# Minibinder variants against a DUF2793 domain-containing protein

The target was a DUF2793 domain-containing protein from Hyphomicrobiales.

Target sequence: MAFTGFHVFCAFAGGTGENGPRAAALLQRMQWSETLSAPGATTNAAPKGRQPYGDPIFYLRSSQDAWVAIGPAPDASNGPRMLLAANTDFGLYVDPGDKLAWLPA

Starting binder sequence: DNEEKAERALRAMIKPAMRRLQRMLAELNAAYADKDKEGVRRRAEALLDYLDELEEEFEALKAEGQFTDMISGFLQFPKNFRKSIALMQ

Predicted structure:
């Protein structure tokens, strides 16, 4: 079956301090990934930022235009949410403990 | 060395830029949800102006020839933010 839905992975953005990592890419140290084939929330949450890797980010992509909510108890139906375009990548800085929920727009 | 300092400075520019984009998009979405047509116009215009500024700045940095993978990765986000803005216009 072809995948439709929402994919998100959590990584670090790379350090912004004096002794941050020297990676050429924006994203470092994959922590987890989830594919949400139906509307819902991730089970994993963003870790605390740590030296030398910097702050956590969620990197995500949806097969459809999607409402996305980020927070400790995200609610893409009734809570604060963002409208993100289909088939585009987003890297979003998040706070420790945040999860992601999505719903097709 | 100077390369390490330049990389560190670039990463320090990216985080606050992304945080600002996220905040501005969230404010635009809130205006859209409130059916505040003038608020949507104003916030979309401001966000598009900021995206133009960021792209110009980071394209100039990319032309210097260092950290082109990191800059190219960042430059994907303004293009994608424009698509999200268009859904609300």

All structures were predicted, and every binding outcome was computed from them rather than measured.

Round 1. F77Q, in binder helix 3, outperformed the starting design in silico by a wide margin. Phe77 had rested against target Leu26, Tyr59, Phe90 and Gly91. Gln77 kept the Phe90 contact and hydrogen-bonded to the backbone of target Asp89 and Gly91, suggesting that this stretch suited an amide better than a nonpolar ring. Binder Asn29 also gained a hydrogen bond to the target Leu83 backbone. The variant became the parent, the design on which further edits were made.

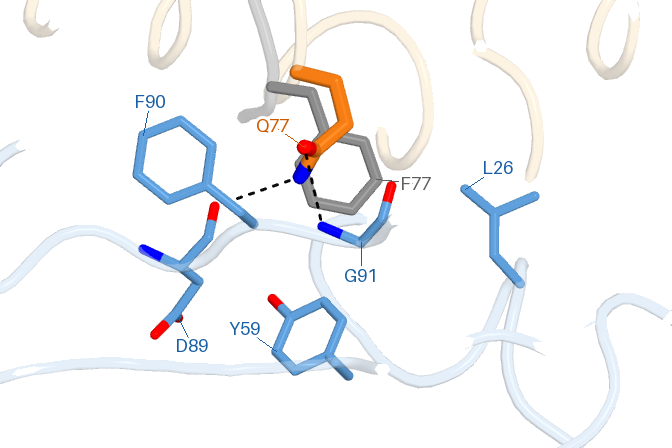
F77Q near target Asp89, Phe90 and Gly91, with the old side chain in gray, the new one in orange and target residues in blue. Each close-up shows one of several predicted models, with close polar atoms joined by dashes; a bond that most other predictions lack is treated as absent in the text.

Round 2. R19Y, in helix 1, was predicted to be deleterious and was dropped. Arg19 had formed a salt bridge with target Asp95 and a hydrogen bond to the Tyr93 backbone. Tyr19 still lay against Tyr93, but hydrogen-bonded to Asp95 and the Val94 backbone. A rigid, neutral ring probably fitted this acidic site less well than a flexible cation.

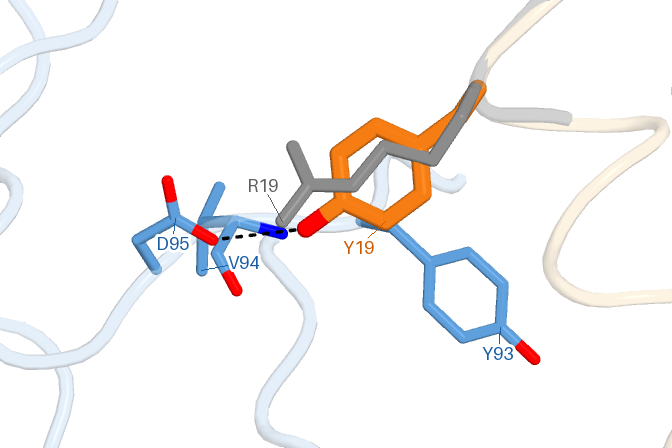
R19Y beside target Tyr93, Val94 and Asp95.

Round 3. With E7L+R11Y, both in helix 1, predicted affinity was higher than the parent's. Leu7 gave up the glutamate's hydrogen bond to the target Thr16 backbone but packed against both Thr16 and Pro21. Tyr11 lay over target Gly14 and Gly15, as arginine had, and bonded to the backbone of Gly15 instead of Ala13 and Gly14. Binder Glu3 gained contact with target Pro21 and a salt bridge to Arg22. Better coverage of this region may have helped, although neither edit was tested alone. Both were carried forward.

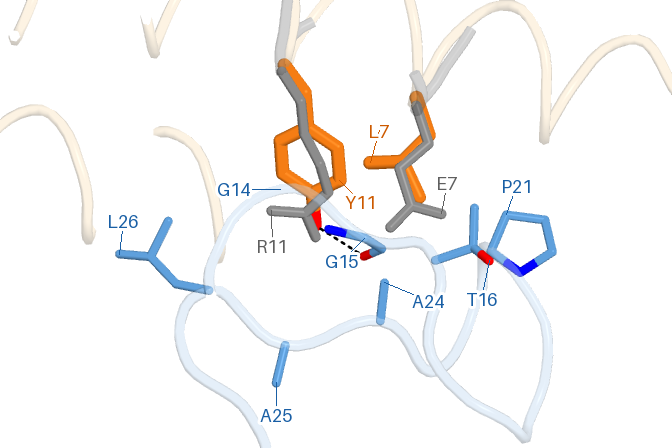
E7L+R11Y with target Gly14, Gly15, Thr16 and Pro21.

Round 4. F67W+S84I strongly underperformed the parent in silico and was discarded. Ser84, in helix 3, had hydrogen-bonded to the backbone of target Leu83 and Ala85, whereas Ile84, lacking a hydroxyl, only packed against Leu83 and Phe90. In a binder loop, Phe67 had grazed target Pro21, and the tryptophan found no stable partner. Binder Tyr11 also lost its bond to target Gly15. Loss of the serine's bonds was a plausible cause, but the edits were not separated.

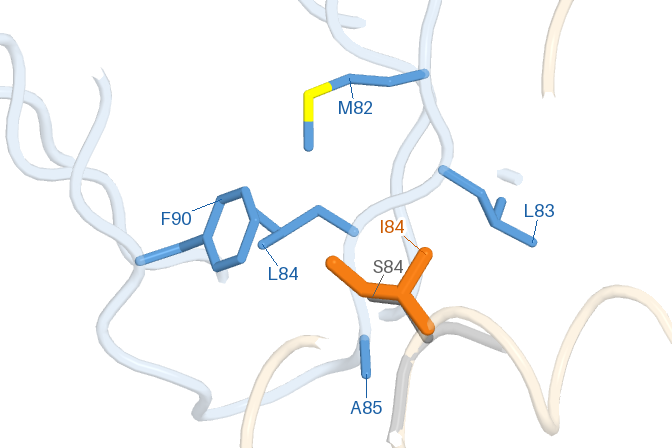
S84I among target Leu83, Ala85 and Phe90.

Round 5. N29S, in helix 1, was predicted to be beneficial and gave the next parent. Ser29 retained the asparagine's contact with target Met82 and its bond to the Leu83 backbone, but no longer packed against Trp67 or Leu83. Binder Tyr32 now reached both of those residues and binder Ala33 reached Trp67, while binder Met70 lost target Leu26. The smaller side chain may have let the helix settle against this hydrophobic patch.

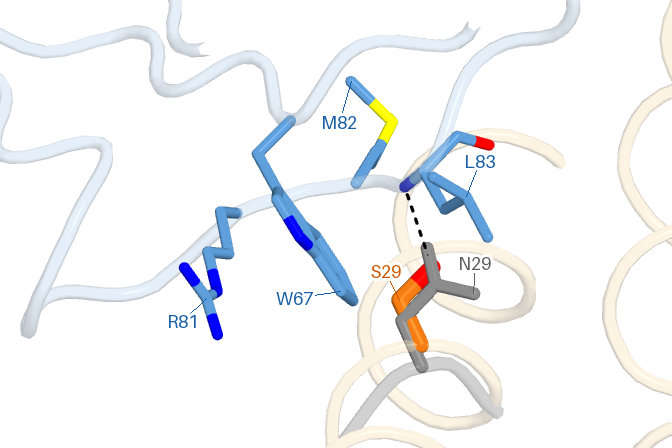
N29S facing target Trp67, Met82 and Leu83.

Round 6. K15M left predicted affinity about the same and was not kept. Like the lysine, Met15 extended from helix 1 to target Asp55 and Tyr93, but it could not form the salt bridge with Asp55. That charge pair therefore appeared dispensable when the packing remained.

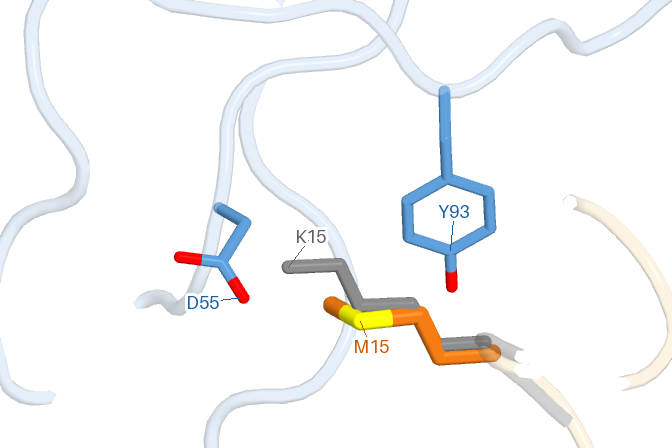
K15M next to target Asp55 and Tyr93.

Round 7. For M70F+S84Y, both in helix 3, predicted affinity was far lower, and the parent was retained. Phe70 touched target Leu26 instead of Ala24. Tyr84 spread across target Leu84, Ala85, Thr88 and Phe90 and bonded to the Asp89 backbone, but the serine's bonds to Leu83 and Ala85 were gone. Binder Arg19 and Ala33 also lost target Val94 and Trp67, respectively. As in round 4, bulk seemed a poor substitute for those bonds, although Phe70 may have contributed.

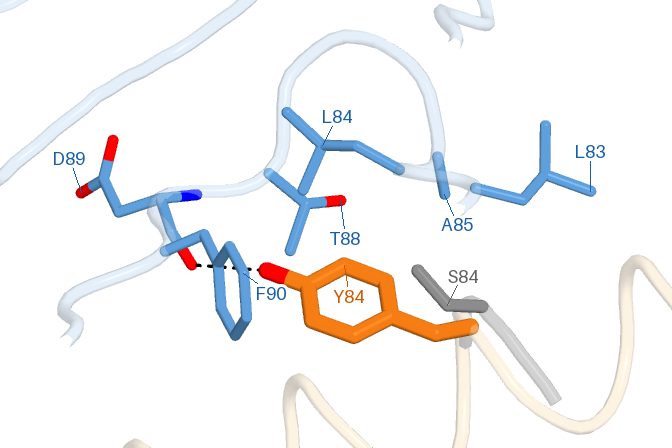
S84Y with target Leu84, Ala85, Thr88, Asp89 and Phe90.

Round 8. R19K+M70L was predicted to be neutral, and neither edit was adopted. Lys19 stayed against target Tyr93 but lacked the arginine's salt bridge to Asp95 and its backbone bonds to Tyr93 and Val94. Leu70 contacted target Ala25 and Leu26 in place of Ala24. The contacts did not explain why the polar losses cost so little.

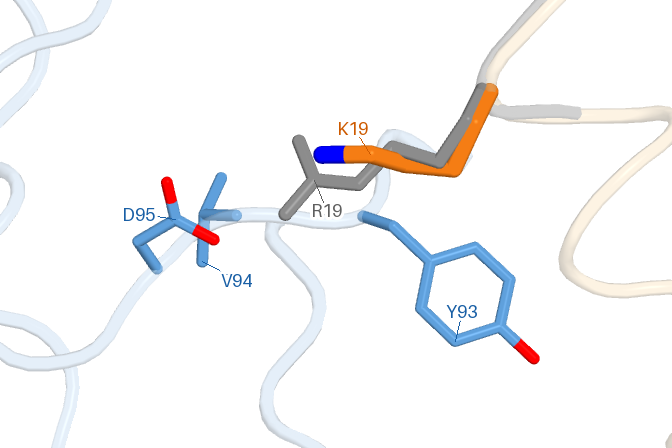
R19K alongside target Tyr93, Val94 and Asp95.

Round 9. E4Y, near the start of helix 1, performed on a par with the parent in silico and was set aside. Glu4 had touched target Thr16, and Tyr4 reached Pro21 as well. Extra aromatic surface at this edge of the interface apparently added little.

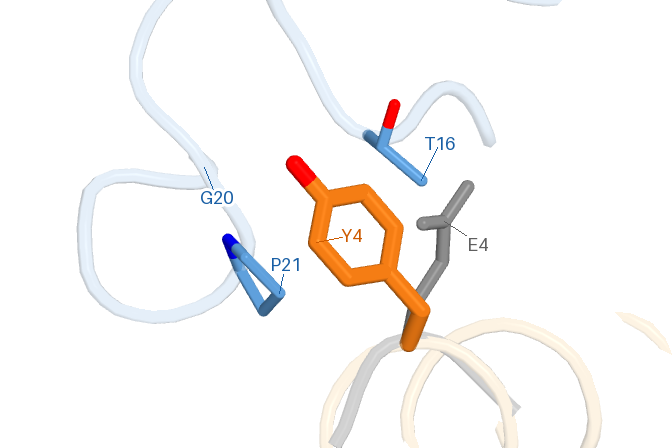
E4Y near target Thr16, Gly20 and Pro21.

Round 10. Y32L+K83V made no appreciable difference to predicted affinity, so the parent stood. Leu32, in helix 1, only brushed target Trp67 and Leu83, where the tyrosine had packed. Val83, in helix 3, met target Ala85 rather than Thr88. Binder Ala33 and Lys15 lost their packing against target Trp67 and Asp55, respectively. This tolerance cast doubt on Trp67 packing as the whole explanation for round 5.

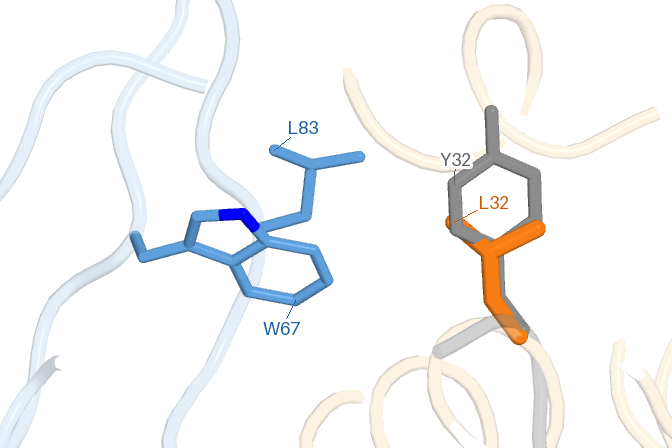
Y32L opposite target Trp67 and Leu83.

Round 11. The helix 1 pair Y11Q+A26I was neutral in the predictions and was not retained. Gln11 reproduced the tyrosine's contacts with target Gly14 and Gly15, including the backbone hydrogen bond, so a ring seemed unnecessary there. Ile26 packed against target Met82, which alanine had scarcely reached, while binder Glu4 lost target Thr16.

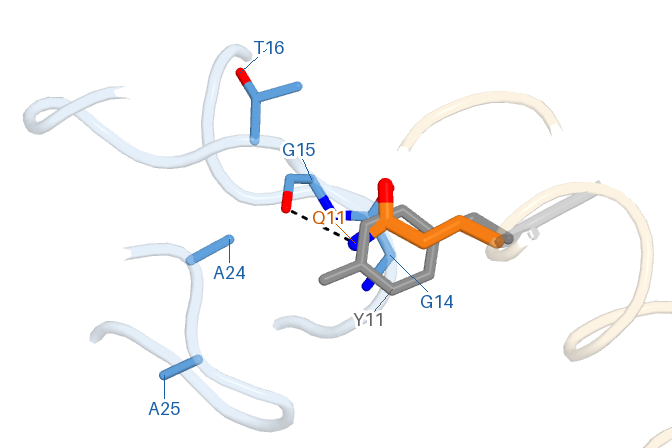
Y11Q by target Gly14, Gly15 and Thr16.

Round 12. M70S+S84I was predicted to be strongly deleterious and was rejected. Ser70 lost the methionine's contact with target Ala24 and only skimmed Arg22. Ile84 exchanged the serine's backbone bonds for packing against target Leu84 and Phe90, and binder Arg19 again lost target Val94. Replacing Ser84 had now accompanied a large decline with three different partner edits, which implicated this position without isolating it.

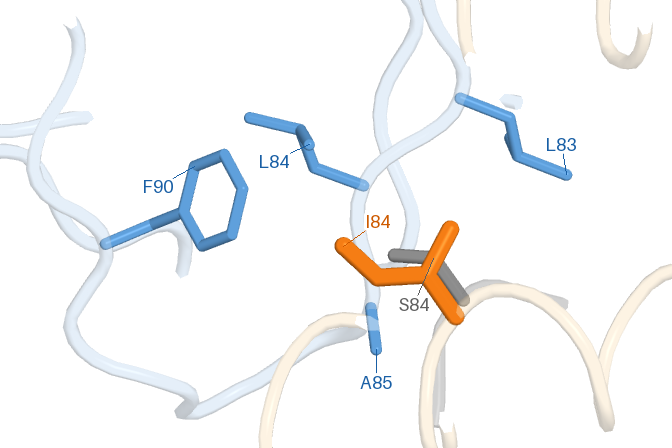
S84I beside target Leu83, Leu84, Ala85 and Phe90.

Round 13. After E3P, predicted affinity was essentially unchanged, and the parent was kept. Pro3 preserved the glutamate's packing against target Pro21 and Arg22 without the salt bridge, and binder Glu4 gained contact with Pro21. Proline is often accommodated in the first turn of a helix, which may explain the tolerance.

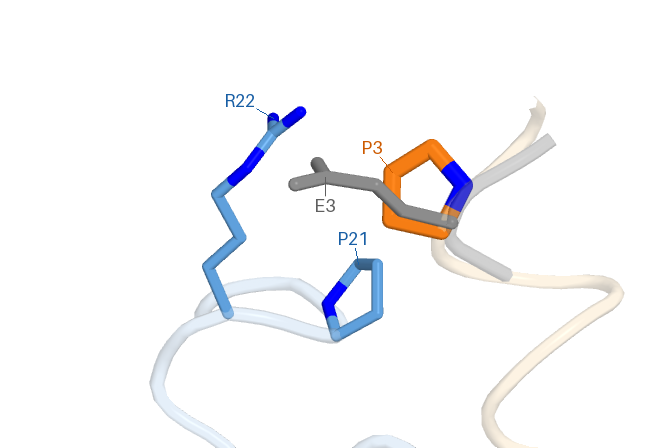
E3P with target Pro21 and Arg22.

Round 14. G73S, in helix 3, roughly matched the parent in silico and was not taken forward. Glycine and serine both made only marginal contact with target Leu26, and the added hydroxyl found no target partner.

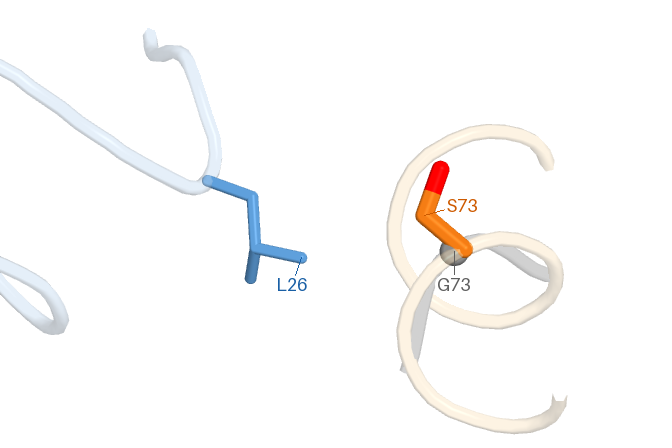
G73S near target Leu26.

Round 15. The prediction for N80Y, in helix 3, was neutral, and the edit was dropped. Tyr80 kept the asparagine's contacts with target Thr88 and Phe90 but packed against Asp89 instead of bonding to its backbone. Binder Phe81 lost target Leu92. The broader ring may have offset these losses.

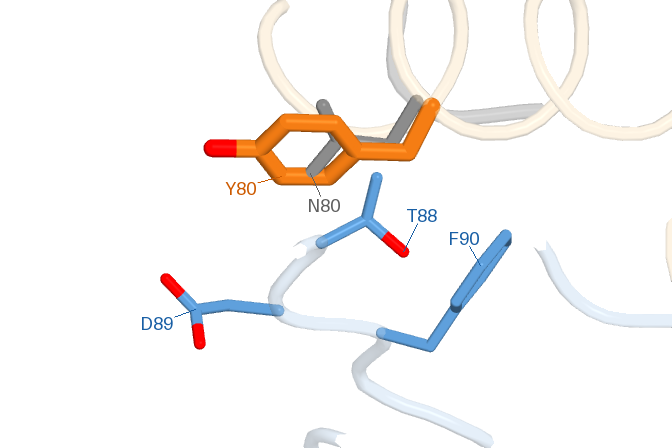
N80Y next to target Thr88, Asp89 and Phe90.

Round 16. R19K alone gave a predicted affinity similar to the parent's and was not adopted. Lys19 lost the arginine's backbone bonds to target Tyr93 and Val94, but stayed against Tyr93 and this time kept the Asp95 salt bridge. Together with rounds 2 and 8, this suggested that a flexible, positively charged side chain mattered more than any single bond.

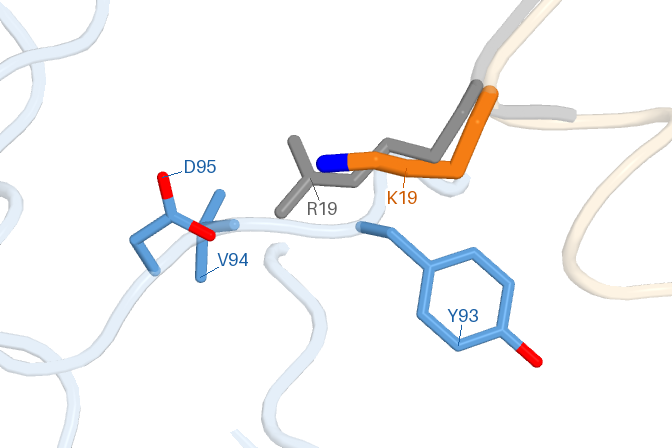
R19K facing target Tyr93, Val94 and Asp95.

Round 17. L7R+Y11K neither outperformed nor underperformed in silico, leaving the parent in place. Arg7 made no lasting contact where leucine had met target Thr16 and Pro21, and binder Glu3 disengaged from target Pro21 and Arg22. Lys11 bonded to the backbone of target Gly14 as well as Gly15. Either that bond compensated, or the lost contacts contributed little.

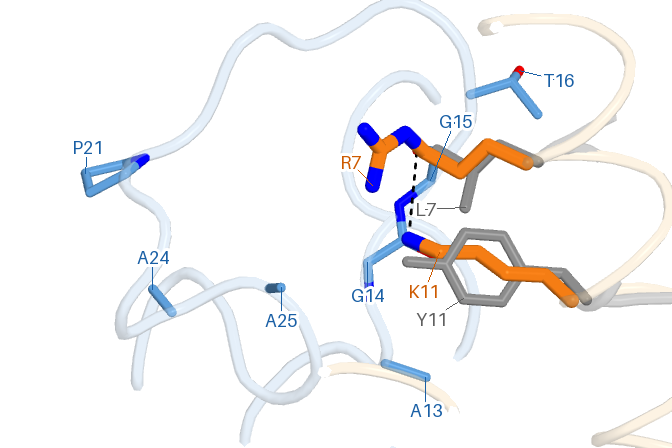
L7R+Y11K with target Gly14, Gly15, Thr16 and Pro21.

Round 18. E4A+Q77N was predicted to be neutral and was not kept. Ala4 lost the glutamate's contact with target Thr16. Asn77, one methylene shorter than glutamine, hardly reached target Gly91 and lacked both the backbone bonds and the Phe90 packing. Those bonds alone thus seemed insufficient to explain round 1, where removing the phenylalanine may also have mattered.

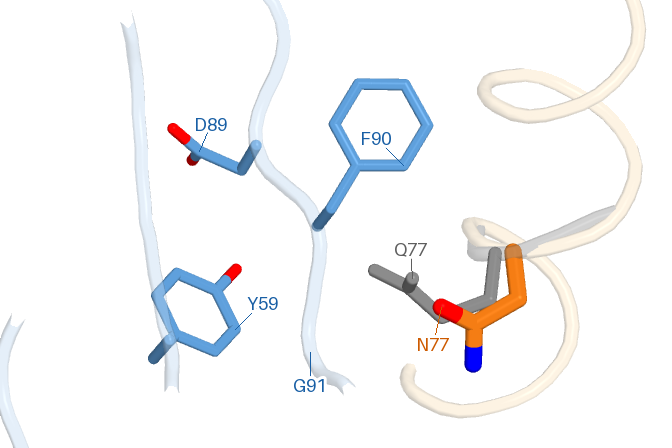
Q77N near target Asp89, Phe90 and Gly91.

Round 19. A26Y+S29I, in helix 1, lowered predicted affinity sharply and was discarded. In the parent, Ala26 lay at the fringe of target Arg81 and Met82, and Ser29 touched Met82 and bonded to the Leu83 backbone. The variant could not be placed reliably on the target, so its contacts were unknown. Crowding by the larger side chains and loss of the hydroxyl were possible causes.

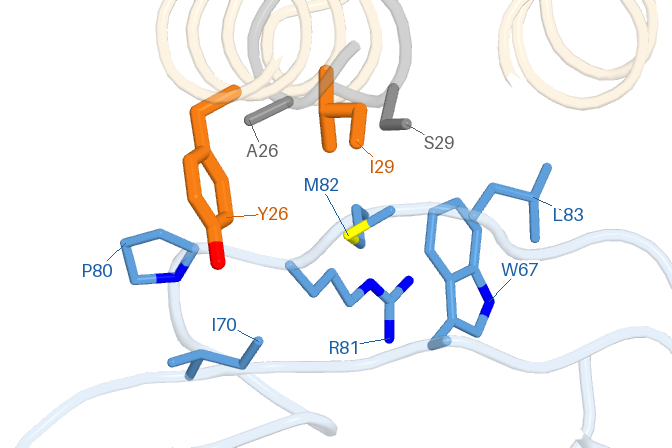
A26Y+S29I with target Trp67, Arg81, Met82 and Leu83.

The best design was the round 5 variant, E7L+R11Y+N29S+F77Q, which far outperformed the start in silico and had a confidently predicted interface.

Final binder sequence: DNEEKALRALYAMIKPAMRRLQRMLAELSAAYADKDKEGVRRRAEALLDYLDELEEEFEALKAEGQFTDMISGFLQQPKNFRKSIALMQ

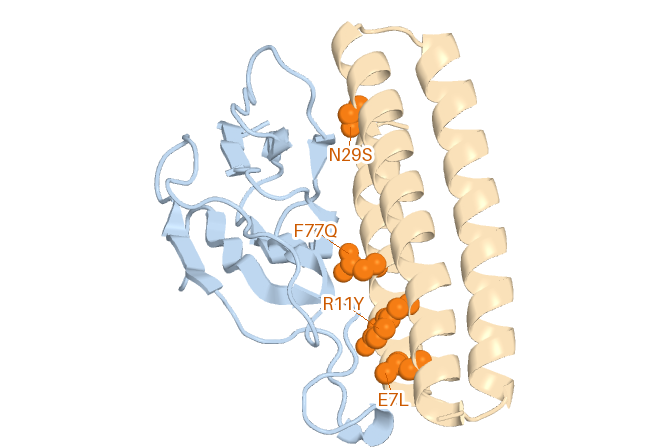
The final complex, with the target in pale blue, the binder in pale orange and side chains that differ from the start as orange spheres.

Overall, the predictions favored a binder whose helices 1 and 3 offered polar side chains to exposed target backbone. The main preferences were serine at binder position 84 for target Leu83 and Ala85, serine at 29 for target Leu83, an amide at 77 near target Gly91, and arginine or lysine at 19 near target Asp95. Binder Leu7 and Tyr11 were favored as a pair, although other hydrogen-bonding residues served at 11. Binder Met18, Gln22, Leu25, Phe81, Leu87 and Met88 covered a largely hydrophobic target surface including Met82, Leu83, Phe90, Leu92 and Tyr93, but were never varied. Binder positions 3, 4, 15, 32, 73, 80 and 83 tolerated the edits tried. The predictions argued against phenylalanine at 77, tyrosine at 19 and, on the evidence of paired edits, bulky residues at 84 or at 26 and 29 together.